Student: The target is the S4 RNA-binding domain of tyrosine--tRNA ligase from Onion yellows phytoplasma: ILLVDALVQTKLATSKSEAREFIKDNTIKLFNQKIKSLDFAITKKNTLFDKYVLLKKGKKNNALIVF

The starting antibody Fv is: VH: QVQLVQSGAEVKKPGSSVKVSCKASGGSLSTLYFGWVRQAPGQGLEWVGSVLYVLDITNYARKFQGRVTITADKSSNIAYMELTSLRFEDTAVYYCARTNRDGDSKIIINVNFALEVWGQGTTVTVSS VL: QSALTQPPSASGSPGQSVTISCTGTYNDIGEHNFISWYQQHAGKVPKLMIFEVDERASGVPDRFSGSKSGNTASLTVSGLQAEDEADYYCSSFSLSSLKSVFGGGTKLTVL

Predicted complex (target, then binder):
Amino acid sequence: ILLVDALVQTKLATSKSEAREFIKDNTIKLFNQKIKSLDFAITKKNTLFDKYVLLKKGKKNNALIVF
Amino acid sequence: QVQLVQSGAEVKKPGSSVKVSCKASGGSLSTLYFGWVRQAPGQGLEWVGSVLYVLDITNYARKFQGRVTITADKSSNIAYMELTSLRFEDTAVYYCARTNRDGDSKIIINVNFALEVWGQGTTVTVSS
Amino acid sequence: QSALTQPPSASGSPGQSVTISCTGTYNDIGEHNFISWYQQHAGKVPKLMIFEVDERASGVPDRFSGSKSGNTASLTVSGLQAEDEADYYCSSFSLSSLKSVFGGGTKLTVL
């Protein structure tokens, strides 16, 4: 899944345009790693235990995605 | 609102086993984070283990690894914690506790792992 | 073993503010915000007060607040009342290990 699409599906962003702005602003983390690439794709290689990722926007907003 | 009701107090001999039950009512046992916490007399809270039911992952504190088993019967809404090879220092009140969020979704928004709902506690006394 | 360090006791007079610290490792405190505080009156079950560093649980008065700086989380109780006399525990959860840990607890006395 593309990071942009994940941000919209998790409601961390309201639109793909907003999602791209959040990525450009360095506000998006996968677990604790900042993601700066607009074309980043989340795959099972990014998961812990082949089961989940934690997506963060800023300090307070997060979503858990289960694969 | 989900409530957790635990089985009654137990008196056990050293070397035996205890199995504490925790029944969820008013909601599903399936939650993001379900934990077991104990408290020895006059002591603090100690994490024993937990389950992330949506992930089907169970974890135990290292000191209990090999002696504790956490299971559930989802159809009856009952979770269990079994502790084997009991010692005097296992004398404690054992609590089940969970997050206040049902969850079987593949996307969980604003996740947290705080134990908001607690059972009443089960006193386990290990005595010869 | 990773453990969260709290002062064993704290005290204050009614109306004052008291801050209880909770110090851990980067992995326990600094890395993430899954940090909670629990209140336990004598003979009672623990009650969640603060989660995610600074969010109050339902029904918790706003005189209870939380914060974090580096590897130290703090619980502040302002406007201290007699009913605040209790034991307070911090806790952290790590997504990388899926394990929790509690602090040793702090007995808060109101004088």

Where do they meet?

Tutor: All structures and binding outcomes here are computed predictions, not measurements. HC and LC mark the antibody's heavy and light chains, each numbered sequentially. CDR-H3 pairs backbone to backbone with the target strand carrying Asn62, Leu64 and Val66. CDR-H2, CDR-L1 and CDR-L3 cover target Phe49, Tyr52 and Leu54, while CDR-L2 meets target Lys60.

Student: The first step combines HC D56E, HC I107L and LC D54K. HC Asp56 grazes target Lys51, HC Ile107 rests on target Thr10, and LC Asp54 forms a salt bridge with target Lys60. Do these replacements compromise binding?

Tutor: Yes, predicted binding suffers, and no reliable pose emerges. Lysine facing lysine may cause repulsion, though that replacement is not isolated.

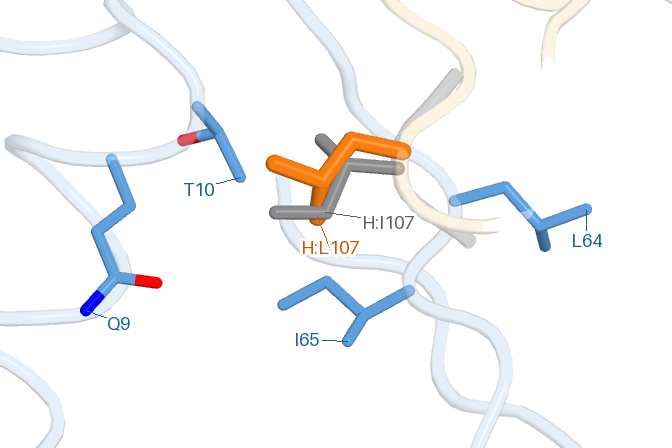
HC I107L, with the old side chain gray, the new one orange, and target Gln9, Thr10 and Leu64 blue. Here and below, any dashes link polar atoms that lie close in one sampled model; only those that persist from model to model count as bonds in the text.

Student: HC Leu55 contacts target Lys51, Tyr52 and Val66, LC Phe34 target Leu54, and LC Leu95 target Tyr52 and Leu54. Does the HC L55R, LC F34Y, LC L95S variant hold on more tightly?

Tutor: Seemingly not; its modelled grip loosens and its placement is uncertain. Trading two leucines for polar residues probably sacrifices hydrophobic packing.

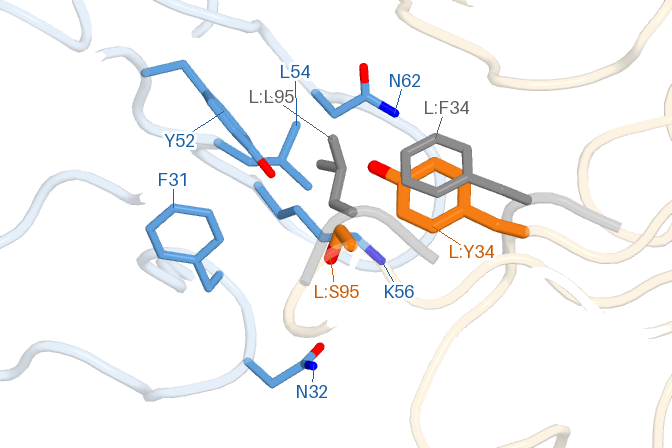
LC L95S and F34Y beside target Tyr52 and Leu54.

Student: LC F34K and L95H revisit that patch, while LC E52S replaces a glutamate skimming target Lys60 and Asn62. Does binding get worse or better?

Tutor: Worse, the prediction says, with no dependable pose. Lysine and histidine may suit target Leu54 poorly. The starting design stays.

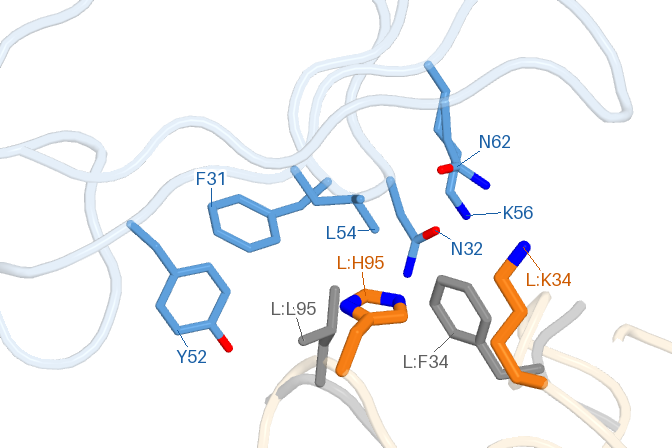
LC L95H and F34K near target Tyr52 and Leu54.

Student: HC Leu55 also hydrogen-bonds to target Lys51 through its backbone, and HC Ile109 lies against target Thr10 and Lys11. Would HC L55V with I109N help or hurt?

Tutor: Help, as modelled, making this the best design so far. HC Val55 keeps leucine's contacts, and HC Asn109 hydrogen-bonds to the backbone of target Thr10. That bond may anchor the loop, but either replacement could be responsible.

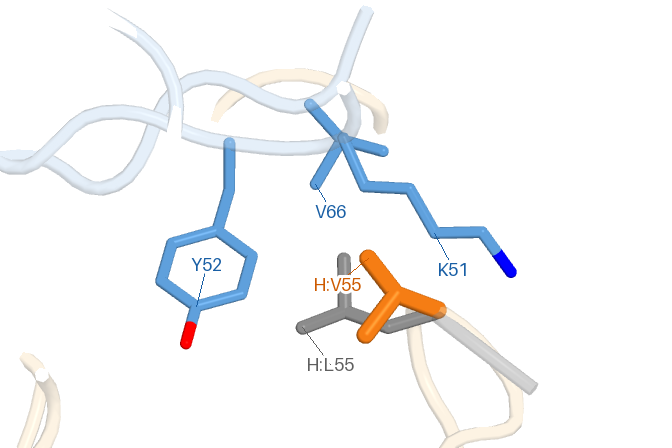
HC L55V with target Lys51, Tyr52 and Val66.

Student: LC Leu95 sits on target Tyr52 and Leu54, and LC Ser96 brushes target Leu48 and Phe49. Do LC L95I and S96K weaken or strengthen the grip?

Tutor: Neither; the predicted grip is essentially unchanged, so they are not kept. LC Ile95 adds target Phe31, LC Lys96 leans on target Leu48, and LC Asn33 bonds to target Lys59's backbone, all without evident benefit.

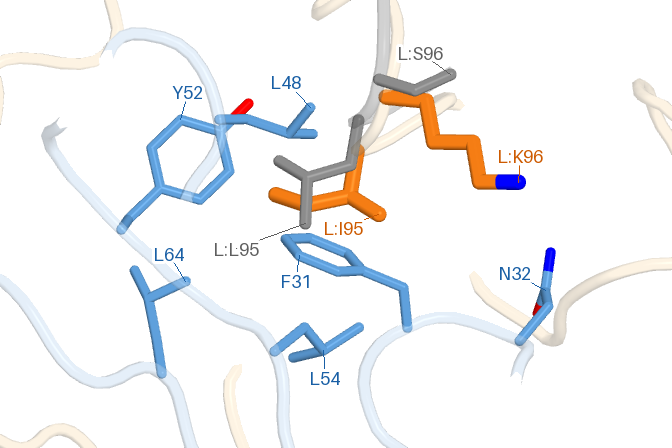
LC L95I and S96K among target Phe31, Leu48, Tyr52 and Leu54.

Student: HC Val111's backbone bonds to target Asn62, and LC Leu95 still covers target Tyr52. Is complex formation favoured or disfavoured by HC V111F with LC L95K?

Tutor: Strongly disfavoured in the prediction, with no convincing pose. Phenylalanine could crowd the strand, or lysine could bury a charge in a hydrophobic patch.

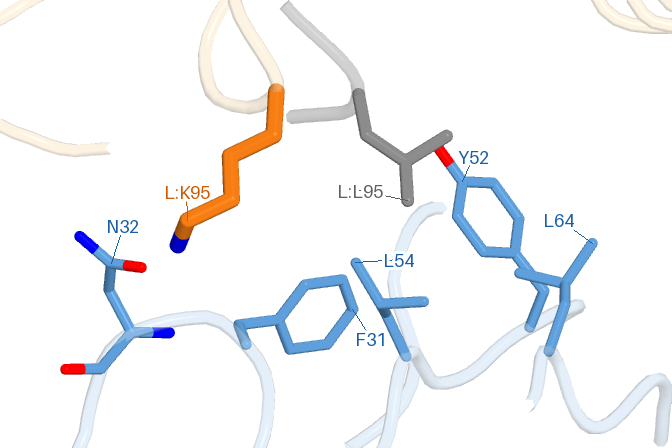
LC L95K near target Phe31, Tyr52 and Leu54.

Student: HC Leu32 just reaches target Leu64, while HC Asn110 and Val111 make backbone bonds to target Asn62. Do HC L32W, N110Y and V111I compromise binding relative to the best design so far?

Tutor: Yes, predicted binding falls sharply. The pose is unresolved, but three larger side chains may obstruct strand pairing.

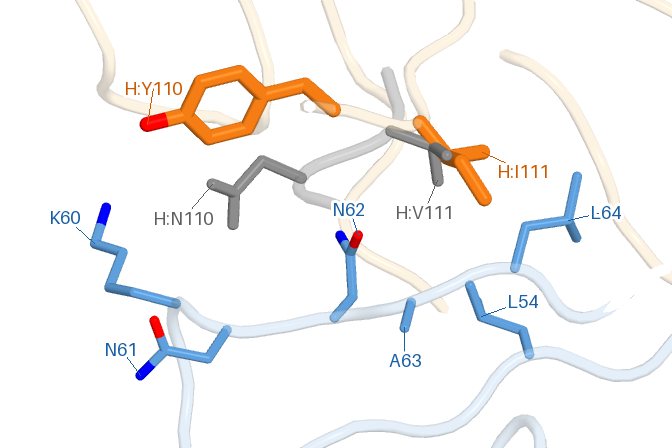
HC V111I and N110Y, overlaid on the earlier pose, by target Asn62 and Leu64.

Student: HC Lys106 pairs with target Val66, LC Tyr26 has no stable contact, and LC Asp54 bridges to target Lys60. Does the HC K106R, LC Y26T, LC D54N variant hold on more tightly?

Tutor: Seemingly not; its computed grip stays similar, and it is set aside. HC Arg106 keeps the backbone bond, LC Thr26 remains unengaged, and LC Asn54 loses the salt bridge, which may therefore be dispensable.

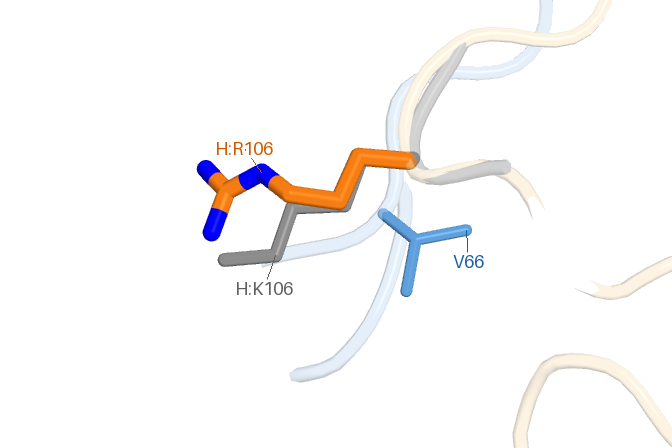
HC K106R beside target Val66.

Student: HC Leu32 grazes target Leu64, LC Phe34 covers target Leu54, and LC Leu98 meets target Phe49. Does binding get worse or better with HC L32Y, LC F34L and LC L98Y?

Tutor: Much worse, by prediction, and without a trustworthy pose. Either tyrosine might be too bulky, or the lost phenyl ring might matter.

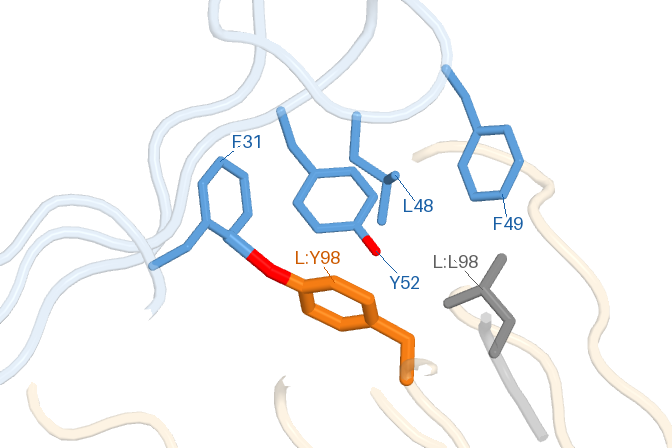
LC L98Y near target Leu48, Phe49 and Tyr52.

Student: HC Gly103 has no lasting contact, LC Glu31 now only skims target Asn32, and LC Ser96 brushes target Leu48 and Phe49. Would HC G103P, LC E31Y and LC S96Q help or hurt?

Tutor: Help greatly, as modelled, and all are carried forward. LC Tyr31 lies against target Asn32, HC Lys106 gains packing with target Val66, and LC Gln96 touches only lightly. HC Pro103 stays clear of the target but may stiffen its loop. The credit cannot be divided.

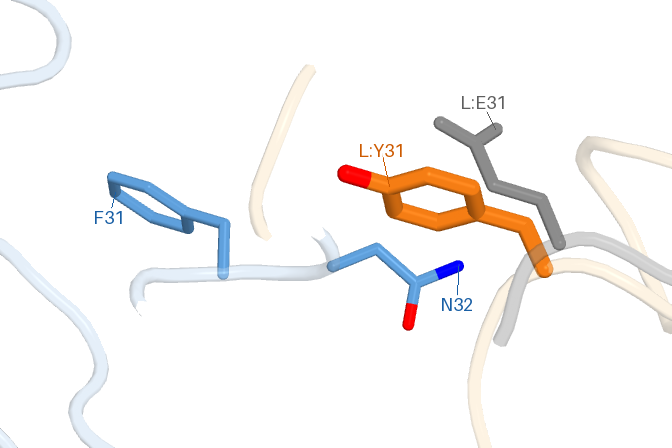
LC E31Y with target Phe31 and Asn32.

Student: HC Ile108 and Val111 both press on target Leu64, and LC Phe34 on target Leu54. Do HC I108V, HC V111R and LC F34Y weaken or strengthen the grip?

Tutor: They are expected to weaken it severely, leaving no clear pose. A shorter side chain and a new charge plausibly spoil the hydrophobic cover over target Leu64.

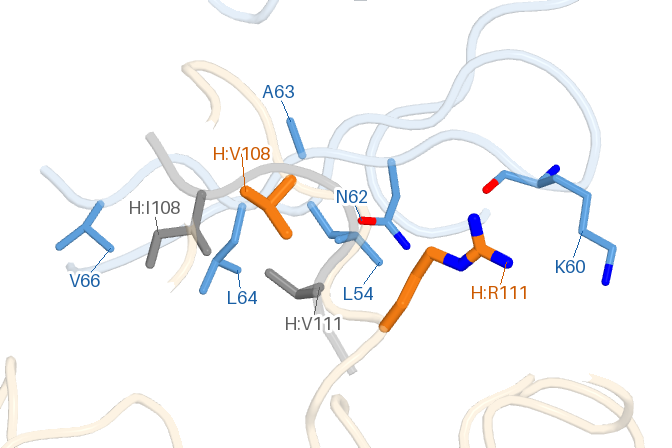
HC I108V and V111R, overlaid on the earlier pose, by target Asn62, Leu64 and Val66.

Student: HC Ile107 contacts target Gln9 and Thr10, LC Glu55 forms a salt bridge with target Lys60, and LC Leu98 meets target Phe49. Is complex formation favoured or disfavoured by HC I107T, LC E55K and LC L98Y?

Tutor: Heavily disfavoured, as computed, with the placement uncertain. Charge reversal, lost packing or added bulk could each contribute. Both variants carrying LC Tyr98 fare badly, though neither isolates it.

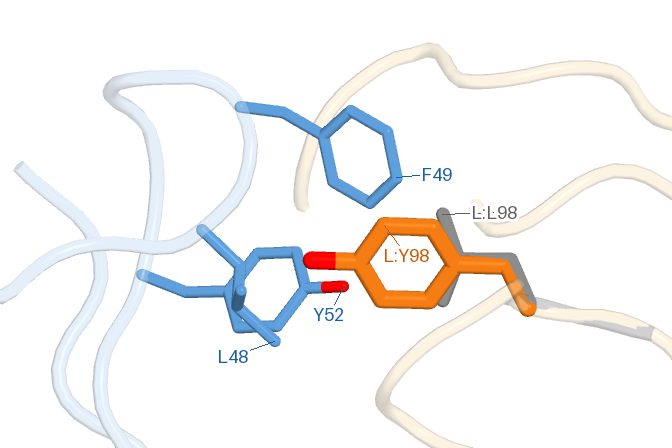
LC L98Y, overlaid on the earlier pose, by target Phe49 and Tyr52.

Student: LC Tyr31 rests on target Asn32, while LC Asn33 and Glu52 graze target Lys59 and Asn62 respectively. Do LC Y31N, N33L and E52D compromise binding?

Tutor: Yes, predicted binding declines. LC Asn31 makes a backbone bond to target Asn32, LC Leu33 has only glancing contacts, and LC Asp52 has no steady one. Losing the ring's broad packing surface is a plausible cause.

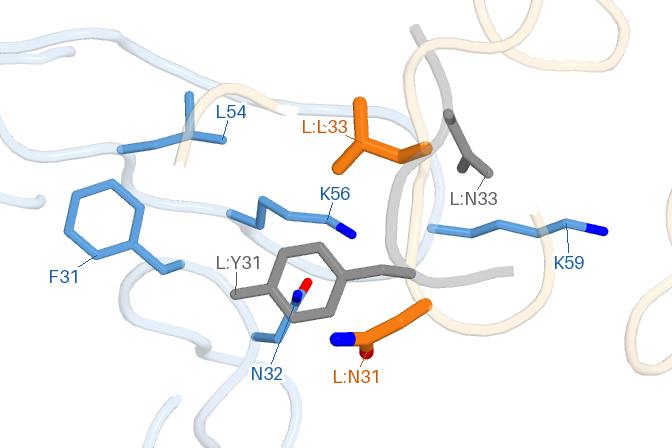
LC Y31N and N33L near target Asn32, Lys56 and Lys59.

Student: HC Ile108 pairs and packs with target Leu64, LC Tyr26 now brushes target Asn32, and LC Leu98 meets target Phe49. Does the HC I108L, LC Y26S, LC L98I variant hold on more tightly?

Tutor: Seemingly not; its modelled grip loosens greatly. Yet HC Leu108 and LC Ile98 keep their partners, LC Ser26 loses only a faint touch, and LC Asn33 gains a bond to target Lys59's backbone. The contacts do not explain this; side-chain branching may matter.

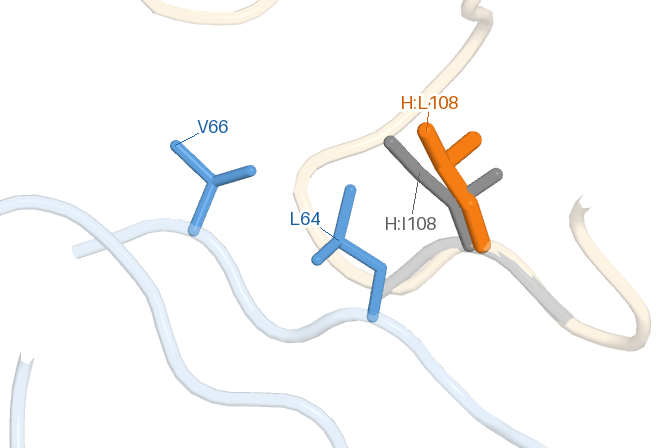
HC I108L beside target Leu64 and Val66.

Student: HC Leu32 skims target Leu64, and HC Ile107 lies on target Gln9 and Thr10. Does binding get worse or better with HC L32M and I107S?

Tutor: Far worse, the prediction says. HC Met32 disengages, HC Ser107 hardly reaches the target, and HC Lys106 and Ile108 lose their packing on target Val66 and Leu64. This suggests HC Ile107 braces its neighbours.

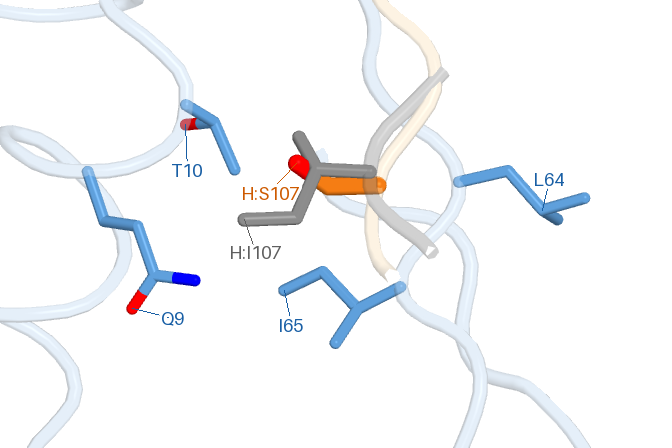
HC I107S with target Gln9, Thr10 and Leu64.

Student: HC Ile57 contacts target Phe49 and Lys51, while HC Val111 bonds to target Asn62 and presses on target Leu64. Would HC I57L with V111P help or hurt?

Tutor: Help, by prediction, and both are kept. HC Leu57 retains the same partners. HC Pro111, lacking an amide hydrogen, gives up the bond but nestles against target Asn62 and Leu64, and HC Asn110 gains a bond to target Asn62's backbone. Proline may hold the loop in a fitting shape.

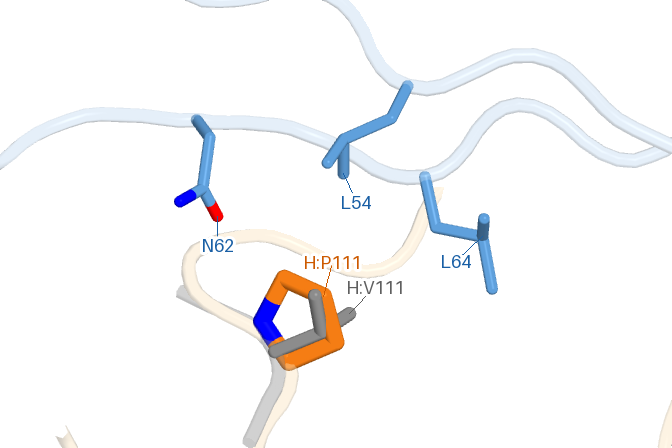
HC V111P near target Leu54, Asn62 and Leu64.

Student: HC Leu57 sits on target Phe49 and Lys51, and LC Phe34 on target Leu54. Do HC L57I and LC F34Y weaken or strengthen the grip?

Tutor: Neither; the computed grip is about the same, so they are not adopted. HC Ile57 keeps only target Phe49, and LC Tyr34 grazes target Leu54 and Asn62. Unless the effects cancel, this hints that HC Pro111 drives the preceding gain.

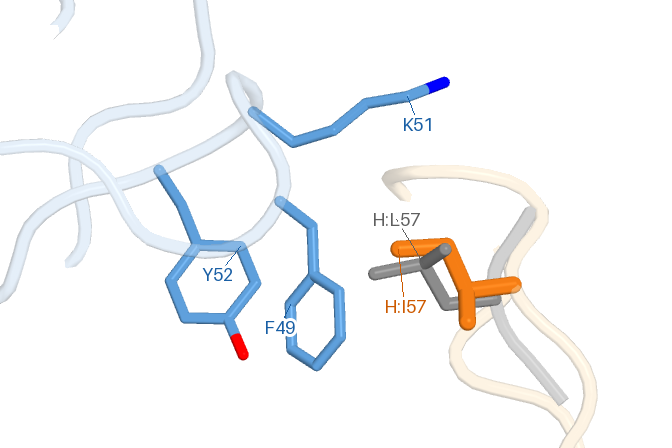
HC L57I with target Phe49, Lys51 and Tyr52.

Student: Which design is best overall?

Tutor: The one with HC L55V, I57L, G103P, I109N and V111P, plus LC E31Y and S96Q, predicted to bind far better than the start: VH: QVQLVQSGAEVKKPGSSVKVSCKASGGSLSTLYFGWVRQAPGQGLEWVGSVLYVVDLTNYARKFQGRVTITADKSSNIAYMELTSLRFEDTAVYYCARTNRDPDSKIINNPNFALEVWGQGTTVTVSS VL: QSALTQPPSASGSPGQSVTISCTGTYNDIGYHNFISWYQQHAGKVPKLMIFEVDERASGVPDRFSGSKSGNTASLTVSGLQAEDEADYYCSSFSLQSLKSVFGGGTKLTVL

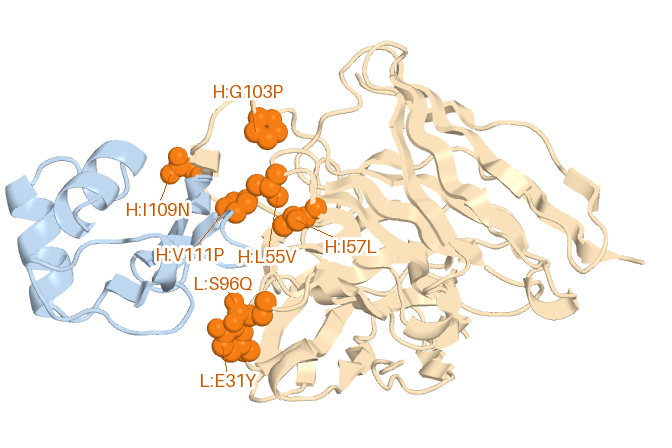
The final complex, with the target pale blue, the binder pale orange and replaced side chains as orange spheres.

Student: What does this target want from a binder?

Tutor: The predictions favour backbone pairing from HC Lys106, Ile108 and Asn110 to target Val66, Leu64 and Asn62, with isoleucine at HC 107 and 108, a hydrogen-bonding asparagine at HC 109, and proline at HC 103 and 111. They favour aliphatic side chains at HC 55 and 57 and LC 95 and 98 over target Phe49, Tyr52 and Leu54, aromatic rings at LC 31 and 34, and an acid at LC 55 facing target Lys60.

Because replacements come in groups, these preferences are inferences. They argue against polar residues at HC 107 or LC 95, lysine at LC 54 or 55, and extra bulk at HC 32, HC 111 or LC 98, and they urge caution even with isomer swaps at HC 108 and LC 98.